The target is UPF0235 protein DIC20_05190 from unclassified Candidatus Dependentiae, or possibly one domain of it: MFLIIDVKVMPQSGRQSFQLDKNGQLKCYLTSAPEKGKANQELIKFVAKILKIPQHHIELVSGQTTRLKKLKIFTKLTYEQFLKLVLELIIH

The starting binder is an antibody Fv: VH: EVQLVESGGGLVQPGGSLRLSCATSGFTFSSYWMSWVRQAPGKGLVWIGEVKPGDGTTNYTPSLKDQFTISRDNAKNTLYLQMNSLRAEDTAVYYCTRDLQLPDADVALGAAYWGQGTLVTVSS VL: DIQMTQSPSSLSASVGDRVTITCRASQDVDSWLNWYQQKPGKAPKLLIYYANKLHSGVPSRFSGSGSGTDFTFTISSLQPEDIATYYCQQIDGLPLTFGQGTKLEIK

Predicted complex (target, then binder):
Amino acid sequence: MFLIIDVKVMPQSGRQSFQLDKNGQLKCYLTSAPEKGKANQELIKFVAKILKIPQHHIELVSGQTTRLKKLKIFTKLTYEQFLKLVLELIIH
Amino acid sequence: EVQLVESGGGLVQPGGSLRLSCATSGFTFSSYWMSWVRQAPGKGLVWIGEVKPGDGTTNYTPSLKDQFTISRDNAKNTLYLQMNSLRAEDTAVYYCTRDLQLPDADVALGAAYWGQGTLVTVSS
Amino acid sequence: DIQMTQSPSSLSASVGDRVTITCRASQDVDSWLNWYQQKPGKAPKLLIYYANKLHSGVPSRFSGSGSGTDFTFTISSLQPEDIATYYCQQIDGLPLTFGQGTKLEIK
């Protein structure tokens, strides 16, 4: 079972977090520099940690060099359940 | 009883090709993460790659990706490893593995079941 | 690649001794770290998964601990049948790398 998500990456933030904007765009704030694949690695690790899955369950399908990323995740979670997990962690 | 039986190993010349098979029984083959691991004589374990349940996509150790192809045939309950352009350093025992995947879990947890291995020798 | 470094590379111990093997990852792997036992001439056998969970049928003298980058495998009281090479493996990031192994011998 796979879940596909679209996320816009915002690098060089003070901390890692997810936000959903008023247009429904999921944003992920990351601490690493925007180049050399560092943000991609950080994104995958951060999602893996929230979902409590290993990184190899997550594939970056598109957006290797752009801020709009598409992830394919081996999981039984629905998109709604995924959003609840990533946004609830931030509310603390 | 979970069984994994590798076959197809043997002596092959450098530059040759070989296809290994892993025949399985005792579980629902299509539902499990499967992998290949090799061990050169007197050396450690090297992860080659894996194939996911569901859509059957694969991941590989990058340095082996161009040389090795993993596939699964769910109708025959068989995992395959195609090896091309073989070199002396590819001489090893090749193991087929099945993931632990506890009941009600959708997370790969590690190689709980191993075949006995098949030896591939690459030599002139 | 995430490098996995085991210490020591080999050791000798007496029956009844407490044996400790460590595994260090070059990057944080959370608790996605497994331990395997390989007896001479045999396929590896999973002992510990998720850093500290005992696989079914594995004797309770075996245990694991740690998270992040530093992991420890312990045999509380060494038995003669524990002669083997022990491997850690991280299963977090691709490729799913093994440590180089620790060969355990009985004095």
């Amino acid at each position: 079972m796979f879940l596909i998500i679209d996320v816009k990456v915002m690098p060089q933030s003070g901390r890692q977090s997810f936000q959903l904007d008023k247009n429904g765009q999921l944003k992920c704030y990351l601490t690493s520099a925007p180049e050399k694949g560092k943000a991609n690695q950080e994104l995958i690790k951060f999602v893996a940690k929230i979902l409590k899955i290993p990184q190899h369950h997550i594939e970056l399908v598109s957006g290797q060099t752009t801020r709009l990323k598409k992830l394919k995740i081996f999981t039984k979670l629905t998109y709604e359940q995924f959003l609840k997990l990533v946004l609830e962690l931030i509310i603390h | 009883e979970v069984q994994l039986v590798e076959s197809g190993g043997g002596l092959v010349q450098p530059g040759g090709s070989l296809r290994l098979s892993c025949a399985t029984s005792g579980f629902t083959f299509s539902s499990y993460w499967m992998s290949w691991v090799r061990q050169a004589p007197g050396k450690g374990l090297v992860w080659i790659g894996e194939v996911k349940p569901g859509d059957g996509t694969t991941n590989y150790t990058p340095s082996l990706k161009d040389q090795f192809t993993i596939s699964r045939d769910n109708a025959k309950n068989t995992l395959y490893l195609q090896m091309n352009s073989l070199r002396a350093e590819d001489t090893a025992v090749y193991y087929c593995t099945r993931d632990l995947q506890l009941p009600d879990a959708d997370v790969a947890l590690g190689a709980a079941y191993w075949g006995q291995g098949t030896l591939v020798t690459v030599s002139s | 690649d995430i490098q996995m470094t085991q210490s020591p590379s080999s050791l000798s111990a007496s029956v009844g001794d407490r044996v400790t093997i460590t595994c260090r990852a070059s990057q944080d792997v959370d608790s996605w770290l497994n331990w395997y036992q390989q007896k001479p001439g045999k396929a590896p056998k999973l002992l510990i998964y998720y850093a500290n969970k005992l696989h079914s049928g594995v004797p309770s003298r075996f245990s694991g601990s740690g998270s992040g980058t530093d992991f420890t495998f312990t045999i509380s009281s060494l038995q003669p049948e524990d002669i083997a090479t022990y491997y850690c493996q991280q299963i977090d990031g691709l490729p799913l790398t093994f440590g180089q192994g620790t060969k355990l011998e009985i004095k």

The site centres on target P54, Q55, H56 and H57, which meet the light chain's CDR-L1 and CDR-L3 and several heavy residues. Target K45 lies on the light chain's side, and F2, K72, F74 and K76 on the heavy chain's. Numbering is sequential along each chain. Every structure and binding effect here comes from a model, and none is an experimental finding.

Light W32 rests against target I53 and P54, while light D30 grazes target K49. After light D30N and W32I, is the binder predicted to bind more or less avidly?

Result: Far less avidly, it seems. No reliable pose emerges, so there are no new contacts to read. Losing the broad ring, the negative charge or both may be responsible.

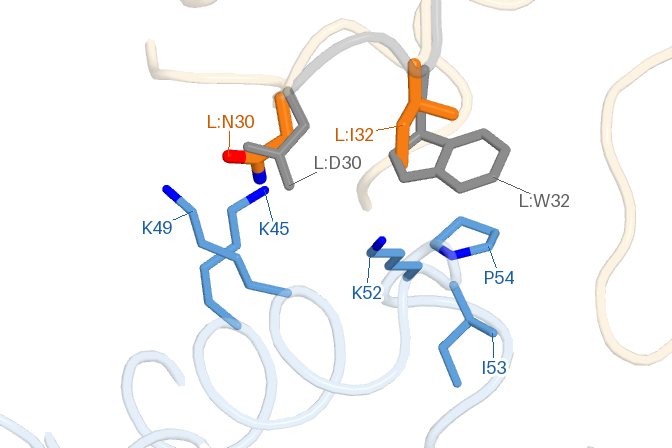
Light W32I and D30N, overlaid on the earlier pose, near target K49, I53 and P54, with old side chains gray, new ones orange and target residues blue. Each close-up shows one of several predicted models, with close polar atoms joined by dashes; the discussion ignores those that don't recur across predictions.

Heavy T57 brushes target K72, and heavy P103 has no steady partner. How would predicted binding shift with heavy T57S and P103G?

Result: It would probably strengthen, and this candidate becomes the baseline. Heavy S57 skims target K72 and F74, and heavy G103 skims K76. Light W32 gains contact with target K52, while heavy E50 loses its hydrogen bond to target H56. A more flexible CDR-H3 may help, but neither mutation is tested alone.

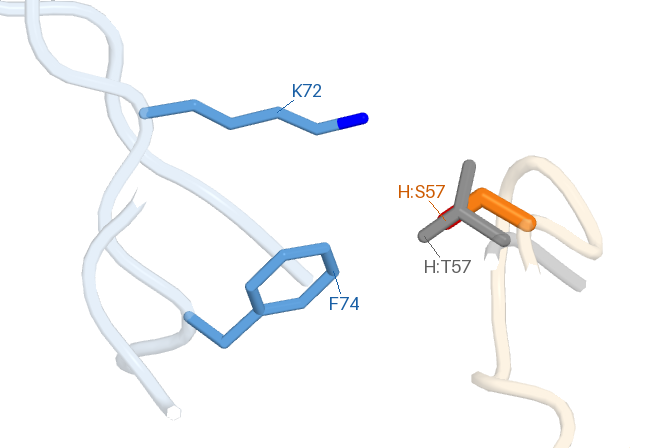
Heavy T57S beside target K72 and F74.

Heavy K52 now pairs with target E59 and leans on F74, and light D28 pairs with target K45. True or false: heavy K52Y with light D28Y makes a weaker predicted binder.

Result: True, much weaker. Heavy Y52 lies against target F2 and F74, but light Y28 finds no partner. Both salt bridges vanish, as does one between light D30 and target K49. Aromatic packing apparently cannot repay the lost charge pairs.

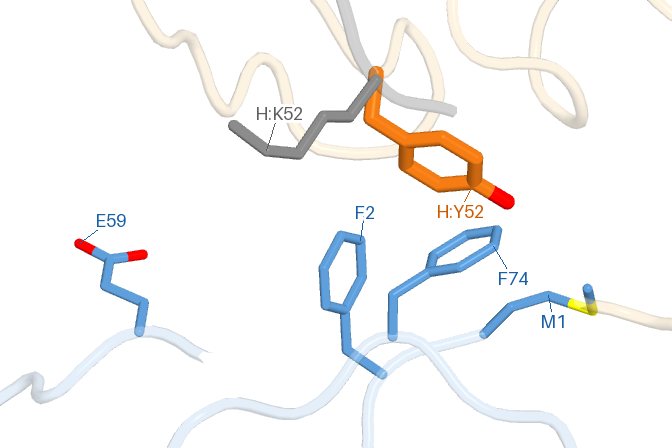
Heavy K52Y near target M1, F2, E59 and F74.

Heavy F29, in CDR-H1, makes no lasting contact with the target. Sort heavy F29I into one of three bins: stronger predicted binder, weaker, or no change.

Result: Stronger in the model, and it joins the baseline. The isoleucine also stays clear of the target, yet heavy E50 regains its bond to target H56. The effect is presumably indirect, perhaps through how the loops sit.

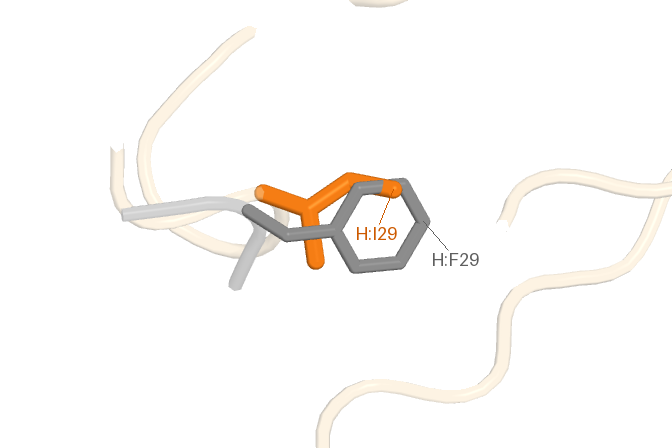
Heavy F29I, with no target residue close enough to draw.

Light D92 bonds backbone to backbone with target Q55 and H56, and also packs against Q55 and makes further hydrogen bonds to it. Heavy A105 has no steady partner. Do heavy A105S and light D92H improve complementarity?

Result: No, predicted binding worsens sharply. Heavy S105 only grazes target K76. Light H92 keeps most contacts but drops one bond to the Q55 backbone, and heavy E50 releases target H56. Those lost bonds may explain it, though the serine could share the blame.

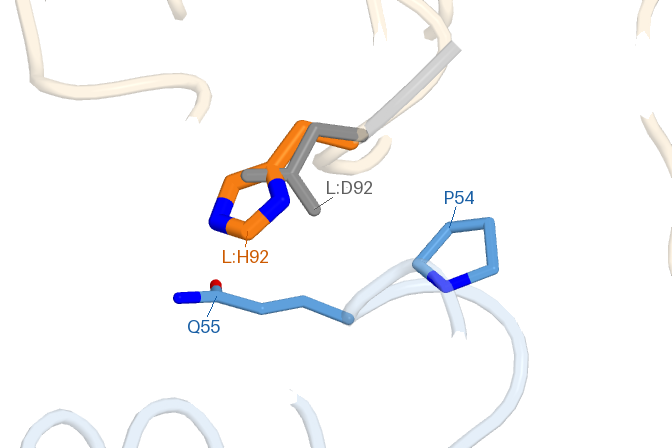
Light D92H beside target P54 and Q55.

Heavy S31 brushes target M1, and light D28 pairs with target K45. After heavy S31G and light D28W, is modelled binding more or less avid?

Result: Less avid, it seems. Neither new residue holds the target, and light D30 again loses target K49. A second aromatic at light 28 thus costs the same two bridges, suggesting that these lysines favor acidic partners.

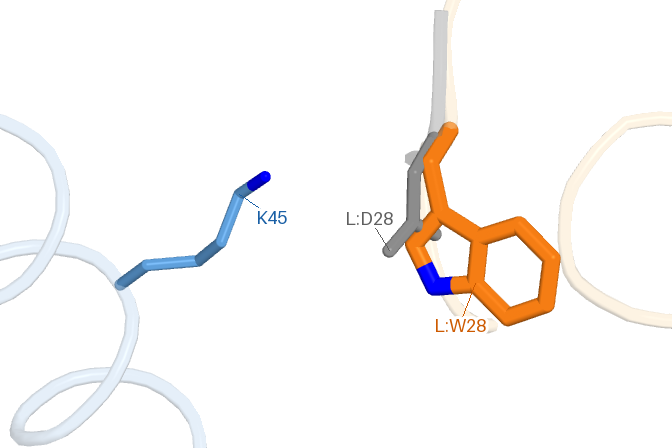
Light D28W near target K45.

How would predicted binding shift if heavy S31, with its faint touch on target M1, took on S31N alone?

Result: It would probably not shift, and the baseline stays. The asparagine has no steady contact, so that touch seems to count for little.

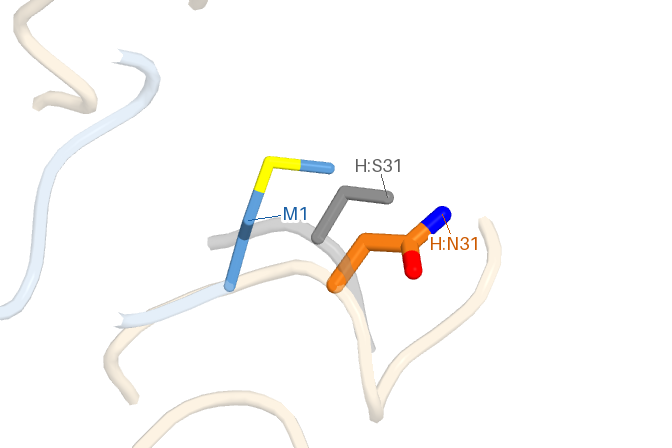
Heavy S31N near target M1.

Heavy E50 hydrogen-bonds to target H56, and heavy Q101 skims target K76. True or false: heavy E50K with Q101G weakens predicted binding.

Result: True, by a wide margin. Heavy K50 lies against H56 without the bond, and G101 touches nothing steadily. Lysine cannot accept a hydrogen bond as glutamate does, a plausible cause, although the glycine may also matter.

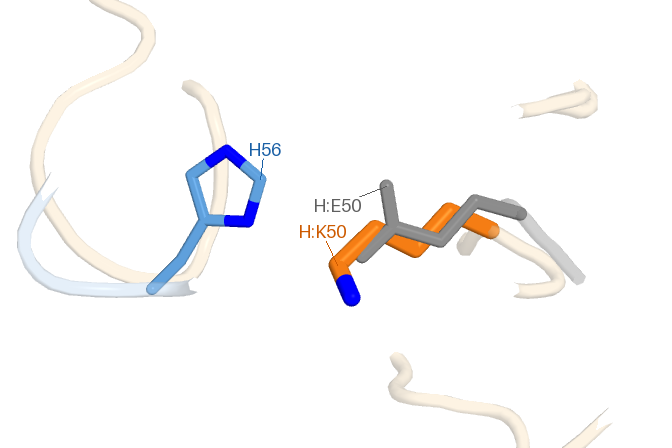
Heavy E50K beside target H56.

Heavy D99 and D104, both in CDR-H3, lack steady target contacts. Which bin takes heavy D99N with D104I: stronger predicted binder, weaker, or no change?

Result: Stronger by prediction, and both mutations enter the baseline. Heavy N99 still has no partner, but I104 settles on target L77. Heavy A105 also packs against L77 and bonds backbone to backbone with target K76, while heavy D106 forms a salt bridge to K76. Shedding two unpaired charges and offering leucine a hydrophobic neighbor may together seat the loop better.

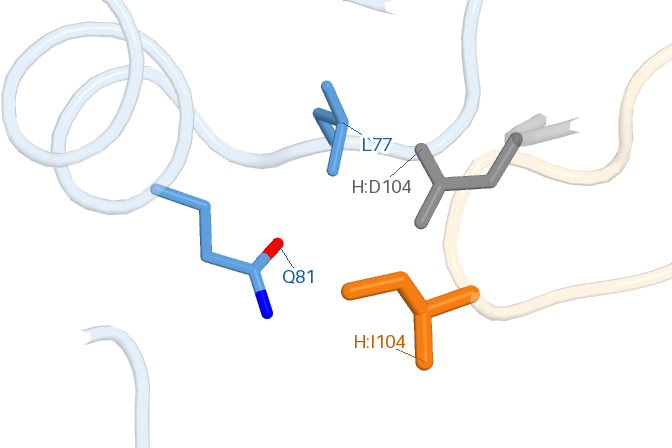
Heavy D104I near target L77 and Q81, with the old binder overlaid on the new pose.

Heavy W33 spans target H57 and F74. Light I91 rests on target P54 and makes a backbone hydrogen bond to H56. Do heavy W33Y and light I91W improve complementarity?

Result: No, predicted binding is much worse. Heavy Y33 reaches H57 but not F74, light W91 merely brushes its former partners, and heavy A105 loses target K76 and L77. One side chain may be too small and the other too bulky.

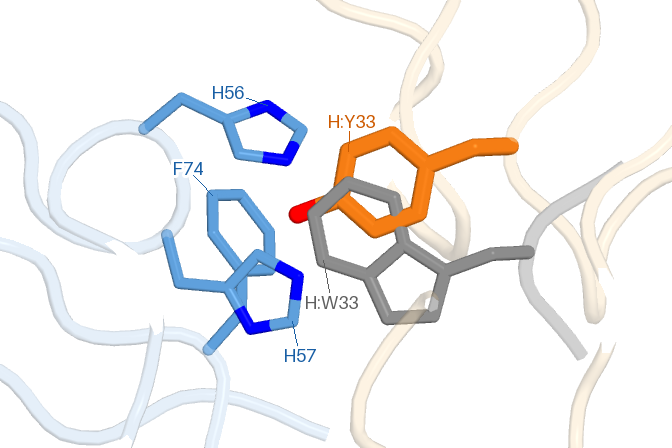
Heavy W33Y near target H56, H57 and F74.

Return to light D92 and its bonds with target Q55 and H56. After light D92R alone, is predicted binding more or less avid?

Result: Less avid, it seems. Like histidine, arginine drops one bond to the Q55 backbone. Light D28 and D30 also lose their bridges, perhaps because a positive charge is unwelcome near target K45 and K49.

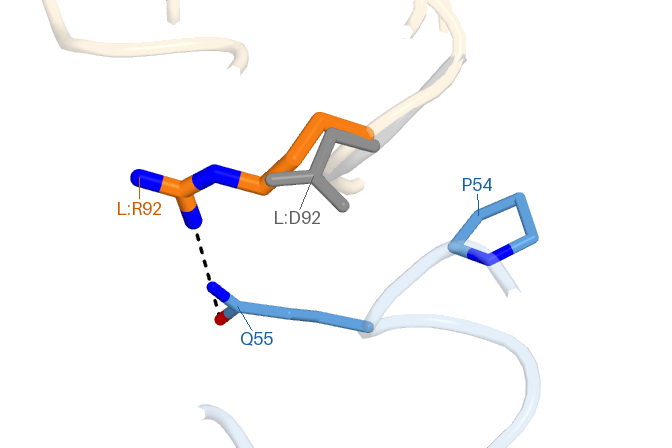
Light D92R beside target P54 and Q55.

Heavy I104 lies on target L77, and light D92 holds target Q55 and H56. How would predicted binding shift with heavy I104L and light D92P?

Result: It would likely weaken greatly. Leucine keeps the L77 contact, but proline retains only the backbone bond with H56, and light D30 loses target K49. Proline has neither a backbone NH nor a polar side chain, making it the likelier cause.

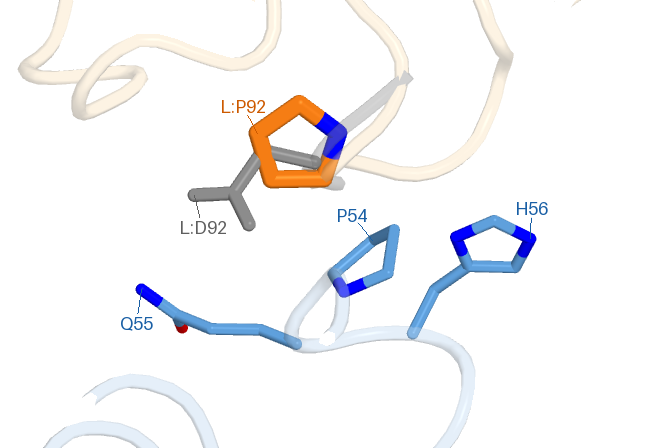
Light D92P near target P54, Q55 and H56.

Heavy D55 packs against target F2 and pairs with K72. True or false: heavy D55G makes a weaker predicted binder.

Result: False; modelled binding barely shifts, and the baseline stays. Both contacts disappear, along with that of heavy I104 on target L77. The contacts do not explain this tolerance, but evidently not every salt bridge is needed.

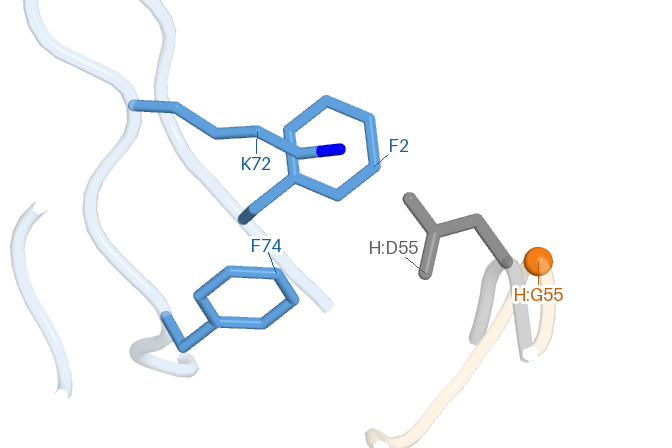
Heavy D55G near target F2, K72 and F74.

Light D92G removes the side chain from the residue bonded to target Q55 and H56. Which bin: stronger predicted binder, weaker, or no change?

Result: Weaker, the model says. Glycine just grazes H56, and the bonds from heavy E50 and light D28 and D30 go too. Aspartate may both bond to Q55 and steady its surroundings, which none of the four replacements fully matches.

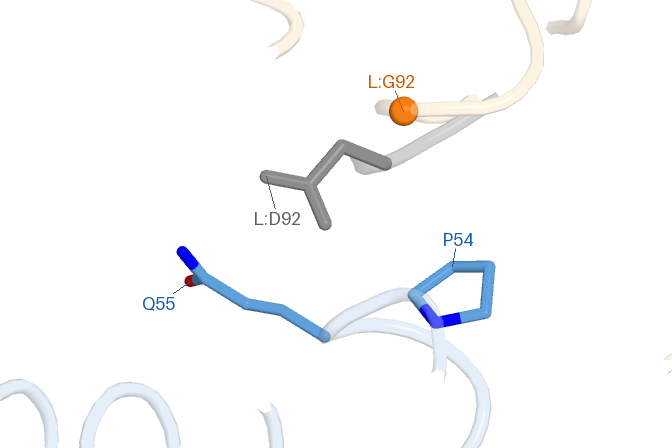
Light D92G beside target P54 and Q55.

Heavy W33 covers target H57 and F74, while light G93 has no steady partner. Do heavy W33Y and light G93L improve complementarity?

Result: No, predicted binding worsens. Light L93 gains contact with target Q55, but tyrosine again misses F74, and heavy A105 again loses target K76 and L77. The repeat points toward tryptophan's larger ring, though W33Y is never tested alone.

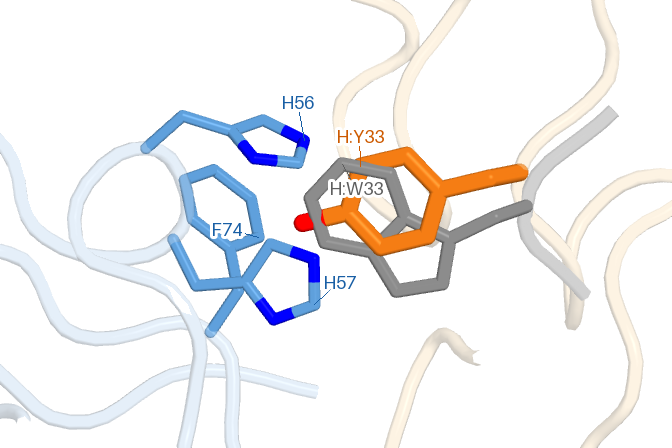
Heavy W33Y alongside target H56, H57 and F74.

Heavy E50 supplies a hydrogen bond to target H56. After heavy E50S, is modelled binding more or less avid?

Result: Less avid, it seems. Serine makes no steady contact, and heavy I104 and A105 slip off target L77. Serine is probably too short to reach H56; together with the lysine candidate, this suggests the position favors a long hydrogen-bond acceptor.

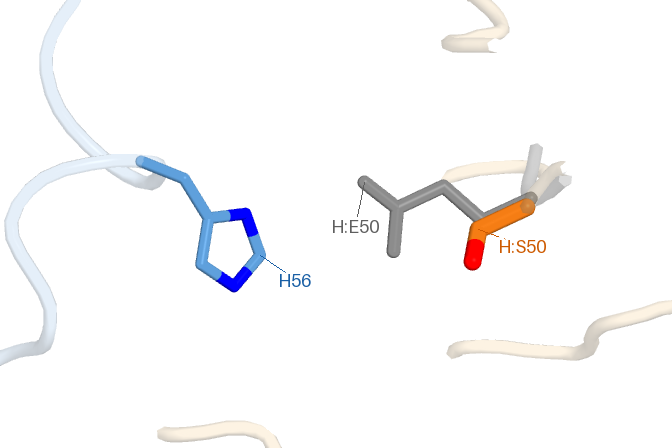
Heavy E50S near target H56.

The best design carries heavy F29I, T57S, D99N, P103G and D104I with an unchanged light chain. It has a confidently modelled interface and is predicted to bind far better than the start: VH: EVQLVESGGGLVQPGGSLRLSCATSGFTISSYWMSWVRQAPGKGLVWIGEVKPGDGSTNYTPSLKDQFTISRDNAKNTLYLQMNSLRAEDTAVYYCTRNLQLGIADVALGAAYWGQGTLVTVSS VL: DIQMTQSPSSLSASVGDRVTITCRASQDVDSWLNWYQQKPGKAPKLLIYYANKLHSGVPSRFSGSGSGTDFTFTISSLQPEDIATYYCQQIDGLPLTFGQGTKLEIK

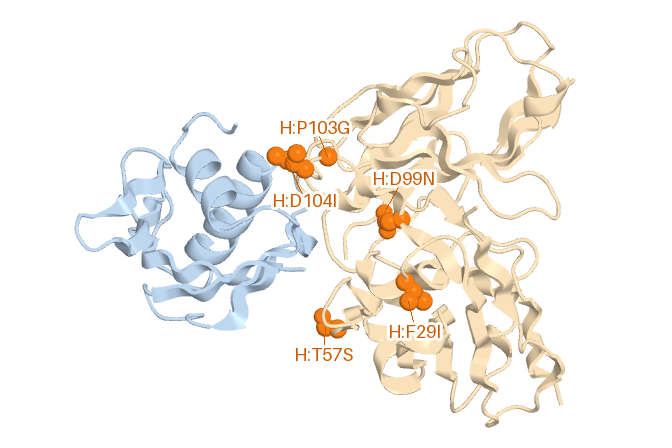
The final complex, with the target pale blue, the binder pale orange and the mutated side chains as orange spheres.

What does this target want? At its centre, the predictions favor aspartate at light 92 against target Q55 and H56, and glutamate at heavy 50 reaching H56. With less certainty, since these positions change only in pairs, they favor tryptophans at heavy 33 and light 32, isoleucine at light 91, acids at light 28 and 30 facing target K45 and K49, and lysine at heavy 52 facing target E59.

They also favor isoleucine at heavy 29 and a less acidic CDR-H3 that lays a hydrophobic side chain on target L77 while heavy D106 pairs with K76. Heavy 31 and 55 appear tolerant. The changes to avoid, by these predictions, are trading the light chain's charge pairs for aromatics, shrinking the tryptophans, crowding light 91, and replacing the acids at light 92 or heavy 50.